User: The target is uridine kinase from Actinomycetes, and the binder is a nanobody. How does the starting design sit?
Target: MPTSTYDDLLARVRALVTDLARPPVVAIAGHGGAGKSTLALRLAADLGVTEDQVVGTDGLYARTDTERAAMWDLHDWPALVDLLTRVRAEPTPERLAYRYRWYDGSEGDVDEPMPPVVVVEGIRVVRPELMHLVDLAVWIDLDPVAAAVRAKARNLAQGDSEDELALWDTKWVPEGIEYQRLVRPEELADVVVRSEG
Starting nanobody: QVQLVETGGGLVQAGGSLRLSCVASGGIQRLSEMGWFRQAPGKERDFVAGIPILYGTRYYQDSVKGRFTISRDNAKNTVYLQMNSLKPEDTAVYYCKAVRSPPDYGVPLSEVWGRGTLVTVSS

Backbone model:
């Protein structure tokens, strides 16, 4: 499995910025605990994208009850499709604007200047339904069990309860395994990077 | 156990400004997001503004966009609400809310509210 360095990833994105008449769309996926937010923020900083301008699926929860939702329905994928369709429009919109929705139903407007690169990150943003809207798909290569060990170690140090930690083993790791089996995100991605922690 | 203490409320004339502060005792690094809500007399508690702790993404209720700014200082475990161009309709008790949720999965692990601070905007 070939992996790229961060510097190779950054060079790929910069080439897209040069080659496209619009902001490139870069999608970053990986299992929970793999370092998606860290990579997205690092890439954003090197590209002149503010943290306010990074799109995360943690701000795009579905409007329906997610308690028993399948791993595909937790996030509002139609809203993300709509957003990515709009940022790719001609002429390029001046504003990066979308409805932020927290899991408890709290929602409000994000309205930022259009960044030079649209970075979107989430556990399942590398998926067949989105690839026609993404100029560069990035997969962070850390298996769901290893990612969960890292996440649980951090969460235990932060005082998470036994019940909270159990969700990793009973729900989230199994969902991650199934996603990787069905989607093969490492094969859909244009770039695979190692998780650096 | 996280506790939230709001300060900065008061009486102000329309067109004026106030800055609210919310200090999260017990540490902000255990939190995923903080935000502000408000409750006017006889109304339900409404969302005002929110900010993730690890991201800078700011989001706002439409009626305050352009007038209010949420910000955070993680070193001080504090979230601020700068309220400019205040209107009588902004009169409410303002509550700070803090949430811990695992990234990516949207299941609240804990949720806490402050006791509120009164903002009165006179005409």
């Amino acid at each position: 499995m070939p992996t790229s360095t961060y510097d190779d990833l950054l060079a790929r994105v910069r080439a897209l910025v040069t080659d496209l008449a619009r902001p490139p769309v870069v999608a970053i996926a990986g299992h929970g605990g793999a370092g998606k937010s860290t990579l997205a923020l690092r890439l954003a900083a090197d590209l002149g994208v503010t943290e306010d301008q990074v799109v995360g699926t943690d701000g795009l929860y579905a409007r329906t009850d997610t308690e028993r939702a399948a791993m595909w329905d937790l996030h509002d994928w139609p809203a993300l499709v709509d957003l990515l369709t709009r940022v790719r429009a001609e002429p390029t919109p001046e504003r990066l604007a979308y409805r932020y929705r927290w899991y408890d139903g709290s929602e409000g407007d994000v309205d930022e200047p259009m960044p030079p690169v649209v970075v979107v990150e989430g556990i399942r943003v590398v998926r067949p339904e989105l690839m026609h809207l993404v100029d560069l798909a990035v997969w962070i290569d850390l298996d769901p069990v290893a990612a969960a060990v890292r996440a649980k170690a951090r969460n235990l140090a932060q005082g998470d309860s036994e019940d909270e930690l159990a969700l990793w083993d009973t729900k989230w790791v199994p969902e991650g395994i199934e996603y990787q089996r069905l989607v093969r995100p490492e094969e859909l991605a244009d770039v695979v990077v190692r998780s650096e922690g | 156990q996280v506790q939230l203490v709001e300060t900065g409320g008061g009486l102000v004339q329309a067109g004026g400004s106030l800055r609210l502060s919310c200090v999260a005792s017990g540490g902000i690094q255990r939190l995923s997001e903080m935000g502000w809500f408000r409750q006017a007399p006889g109304k339900e508690r409404d969302f005002v503004a929110g900010i993730p702790i690890l991201y800078g993404t700011r989001y706002y209720q439409d009626s305050v966009k352009g007038r209010f700014t949420i910000s955070r200082d993680n070193a001080k475990n504090t979230v601020y609400l700068q309220m400019n161009s205040l209107k009588p309709e902004d009169t409410a008790v303002y509550y700070c809310k803090a949430v811990r949720s695992p990234p990516d999965y949207g299941v609240p692990l804990s949720e806490v509210w402050g006791r509120g601070t009164l903002v009165t905007v006179s005409s």

Reply: All structures and effects on binding here are computed, with no experiment behind them. Numbering runs sequentially along each chain. The nanobody's CDR3 lies among the target's Y103, I123, W168 and W172. CDR2 and nearby framework run along the strands bearing target Y100 and D109, while CDR1 reaches target W102 and Q158.

User: What does Y59D do to this parent sequence?

Reply: It is predicted to weaken binding greatly. In CDR2, Y59 rests against target Y100, E107 and G108. The variant has no reliable pose, but plausibly suffers from trading a broad ring for a negative charge near acidic residues.

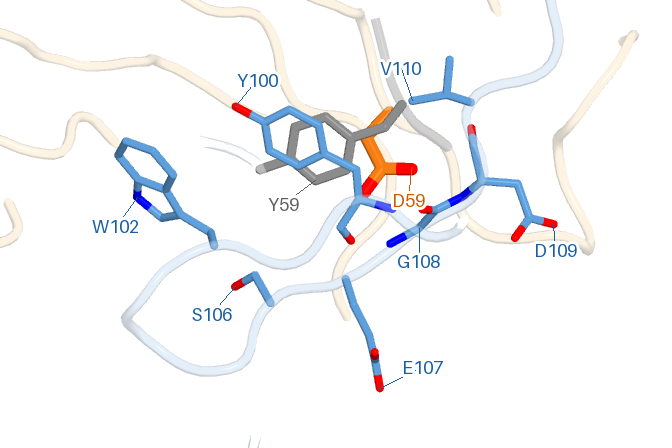
Y59D overlaid on the parent's pose near target Y100 and E107, with the old side chain gray, the new orange and target residues blue. Here and below, any dashes link polar atoms that lie close in one sampled model; the text follows the consensus of the predictions, so the two can differ.

User: And V107A?

Reply: It ranks far lower. This CDR3 valine leans on target W172. Alanine offers less surface, but with the complex so uncertain, the cause stays open.

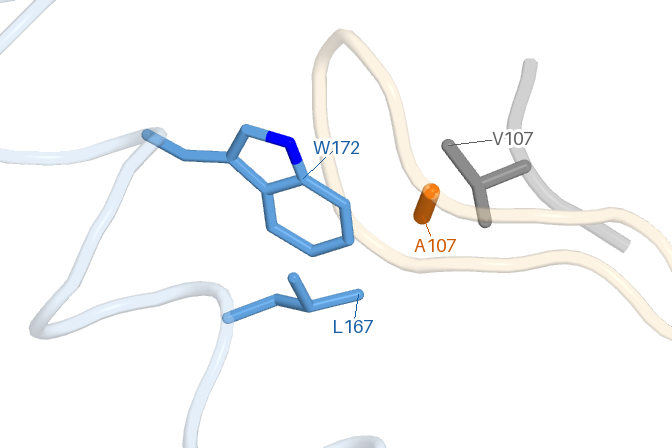
V107A overlaid on the parent's pose beside target L167 and W172.

User: What about Y55V+L109F?

Reply: The pair is predicted to be very harmful. Y55 in CDR2 nestles against target L41 and V54 and hydrogen-bonds to S37 and E121, bonds a valine side chain cannot make. L109 in CDR3 touches target E164. No convincing pose emerges, and the two edits cannot be separated.

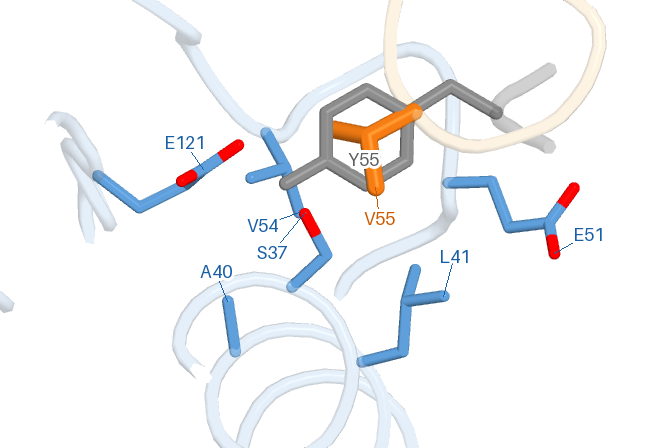
Y55V near target S37, L41, V54 and E121.

User: How does Y59N+P108V fare?

Reply: It ranks much lower. N59 only grazes the target's W102, G108 and D109, and the binder's F47 and T57 lose neighboring contacts. In CDR3, V108 meets target Y103 just as proline does. That suggests the missing ring matters, though both edits could contribute.

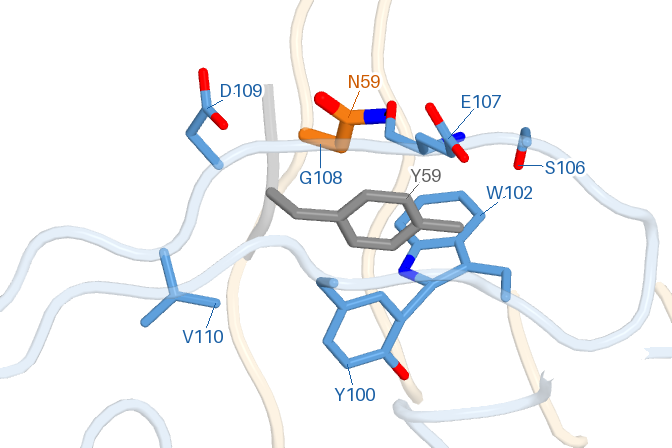
Y59N beside target Y100 and S106 through V110.

User: R100N+P108W?

Reply: Predicted binding weakens sharply. CDR3 gives up R100's salt bridge to target D160 and P108's contact with target Y103, and neither replacement finds a lasting partner. The binder's R30 picks up D160, apparently without compensating.

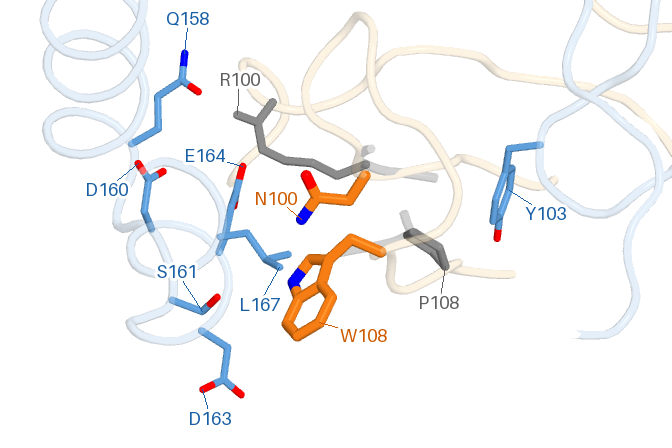
R100N+P108W near target Y103, D160 and E164.

User: What happens with Y55F?

Reply: This step ranks far lower, and its placement is uncertain. Phenylalanine keeps the ring but lacks the hydroxyl that reaches target S37 and E121. The site therefore seems to need a polar tip as well as a hydrophobic surface.

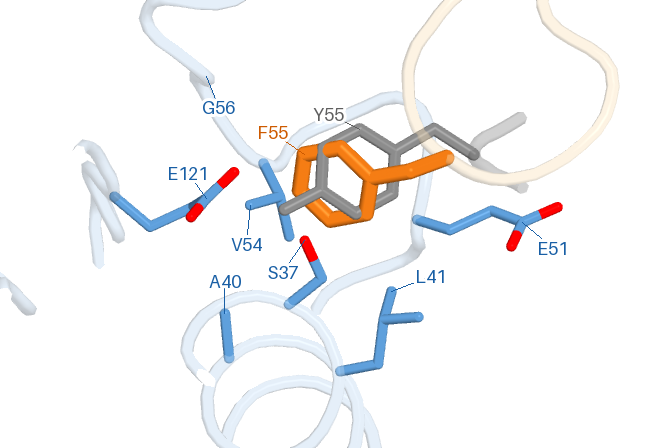
Y55F among target S37, L41, V54 and E121.

User: And R100S+Y105M?

Reply: A large loss of binding is predicted. Serine cannot form the salt bridge to target D160, and methionine replaces a CDR3 ring seated against target G32, I123, W168 and W172. Either could be responsible, and there is no dependable structure to consult.

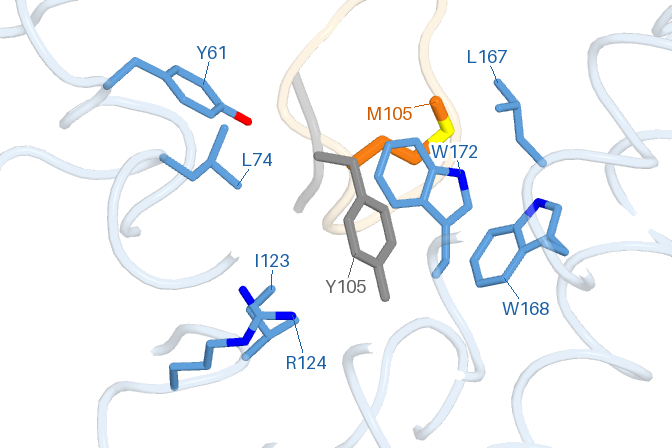
Y105M near target I123, W168 and W172.

User: What of S101Y+Y105V?

Reply: It ranks well below the parent sequence. S101 in CDR3 touches target Y103, and tyrosine adds bulk there, while valine removes the ring beside the target's tryptophans. The pose is unresolved, so neither edit can be singled out.

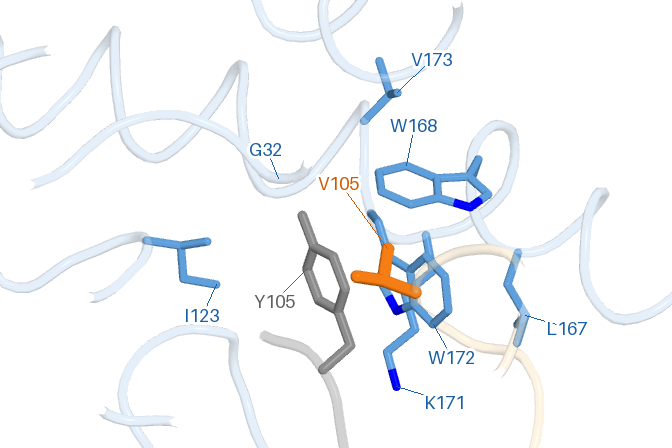
Y105V overlaid on the parent's pose near target I123, W168 and W172.

User: V107H?

Reply: It is predicted to be harmless, ranking about level. Histidine keeps the contact with target W172 and adds L167, so there appears to be room for a ring but little benefit. The parent sequence stays.

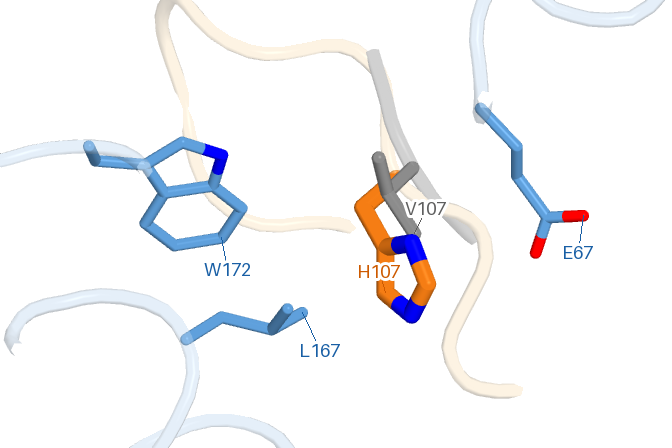
V107H beside target E67, L167 and W172.

User: How about L54F+Y59V?

Reply: Together they are predicted to weaken binding severely. L54 in CDR2 merely brushes target L41 and E51, whereas Y59 covers part of the target's strands. The variant cannot be placed reliably. Losing that ring again fits the outcome, but F54 may share the blame.

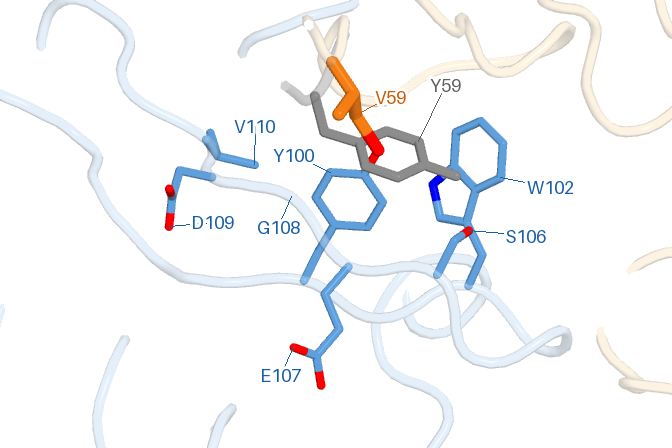
Y59V near target Y100, E107 and G108.

User: And V107G?

Reply: It ranks far higher and becomes the parent sequence. Glycine hardly meets target W172, but its neighbors rearrange: binder P108 moves from target Y103 to E164 and L167, and binder L109 moves from E164 to Y103. Since alanine fares badly and histidine is neutral, size alone is no explanation. Glycine's backbone freedom may let the loop settle differently.

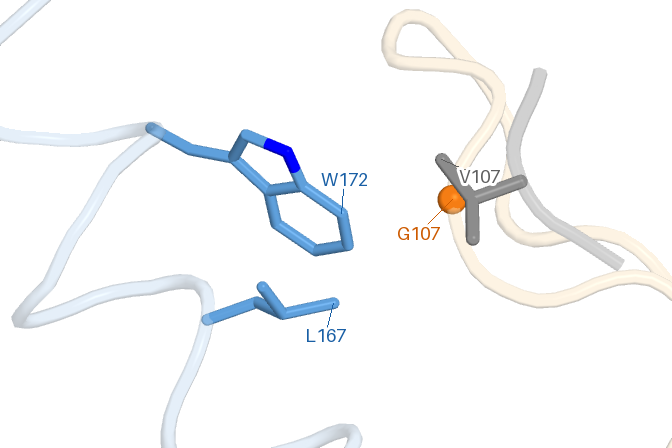
V107G beside target L167 and W172.

User: What does P102S do?

Reply: It is predicted to strengthen binding, and joins V107G in the parent sequence. Serine in this CDR3 position touches target W172 as proline does. The gains lie elsewhere: binder P52 meets target W102, and binder D62 forms a salt bridge with target R99. Releasing proline's constraint may allow a better overall fit.

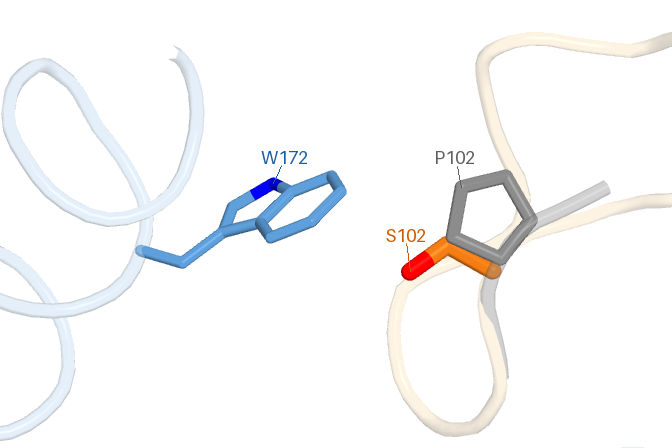
P102S beside target W172.

User: Q29R+G56S?

Reply: This step is predicted to be very harmful. In CDR1, R29 only skims target Q158, like the glutamine. In CDR2, S56 gains a hydrogen bond to target E51, but the binder loses P52's contact with target W102 and R58's salt bridge to target E112. The local gain may come at the cost of shifting the loop.

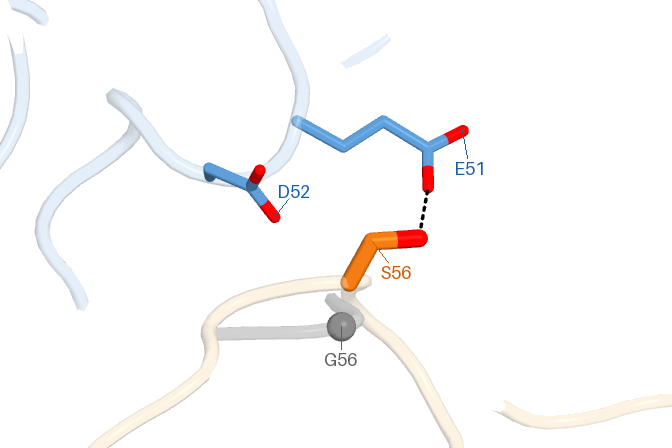
G56S near target E51 and D52.

User: And S32D+P108V?

Reply: The ranking drops a long way. S32 in CDR1 lies against target W102, and aspartate loses that contact, perhaps because a charge suits the ring poorly. V108 leaves target E164 and L167 for Y103, partly undoing the rearrangement seen with G107. Either edit could account for the drop.

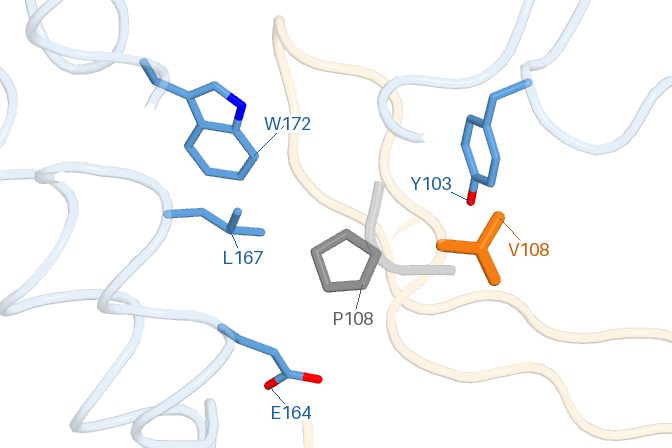
P108V near target Y103, E164, L167 and W172.

User: What about G56S+S101Y?

Reply: Binding is predicted to be much weaker. Y101 reaches target Y61 and Y103, where serine only brushes W102, and S56 again bonds to target E51. However, binder P52 loses target W102 and binder Y55 loses target V54. Both pairs containing G56S disturb CDR2, which casts suspicion on it without isolating it.

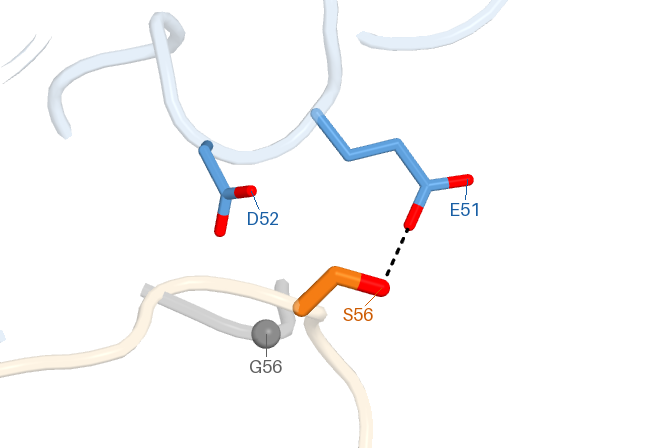
G56S, from the G56S+S101Y pair, beside target E51 and D52.

User: And E33G+S101Y?

Reply: The pair ranks higher and is carried forward. Y101 sits among target D58, Y61, W102 and Y103, hydrogen-bonding to D58 and W102. In CDR1, G33 gives up glutamate's bond to target W102 but removes a negative charge near target D104. The binder's own D104 loses its salt bridge to target K36. Glycine may clear room for the tyrosine, though neither edit is assessed alone.

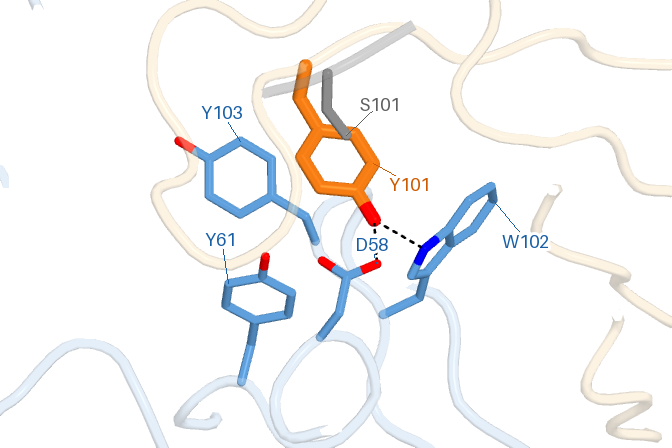
S101Y among target D58, Y61, W102 and Y103.

User: Which design comes out best overall?

Reply: It is E33G+S101Y+P102S+V107G, which ranks far above the start and has a confidently predicted interface.
Final nanobody: QVQLVETGGGLVQAGGSLRLSCVASGGIQRLSGMGWFRQAPGKERDFVAGIPILYGTRYYQDSVKGRFTISRDNAKNTVYLQMNSLKPEDTAVYYCKAVRYSPDYGGPLSEVWGRGTLVTVSS

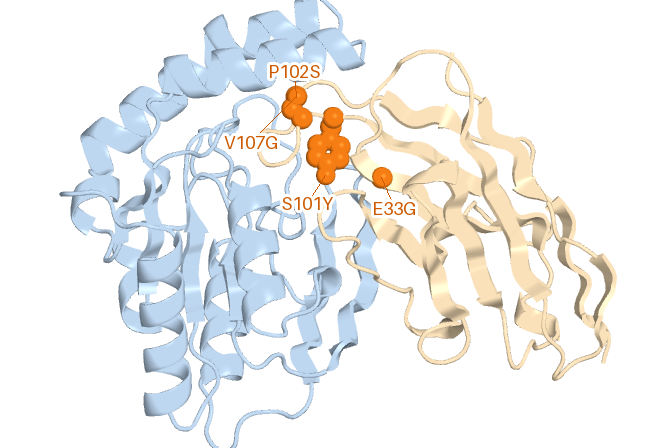
The whole final complex, with the target pale blue, the binder pale orange and side chains that differ from the start as orange spheres.

User: What does this target want from a binder?

Reply: The predictions favor tyrosines at the main contacts. Binder Y55 supplies a ring against target L41 and a hydroxyl for E121, and binder Y59 covers target Y100, E107 and G108. Binder Y105, against target W168 and W172, also looks worth keeping, though it is only changed in pairs. Positive side chains at binder 30, 58, 65, 97 and 100 match the target's many acidic residues.

In CDR3, the predictions favor glycine at 107 and serine at 102, along with tyrosine at 101 when paired with glycine at 33. They argue against F55, D59 and A107 and, on the less direct evidence of paired edits, against replacing the binder's G56, R100 or P108.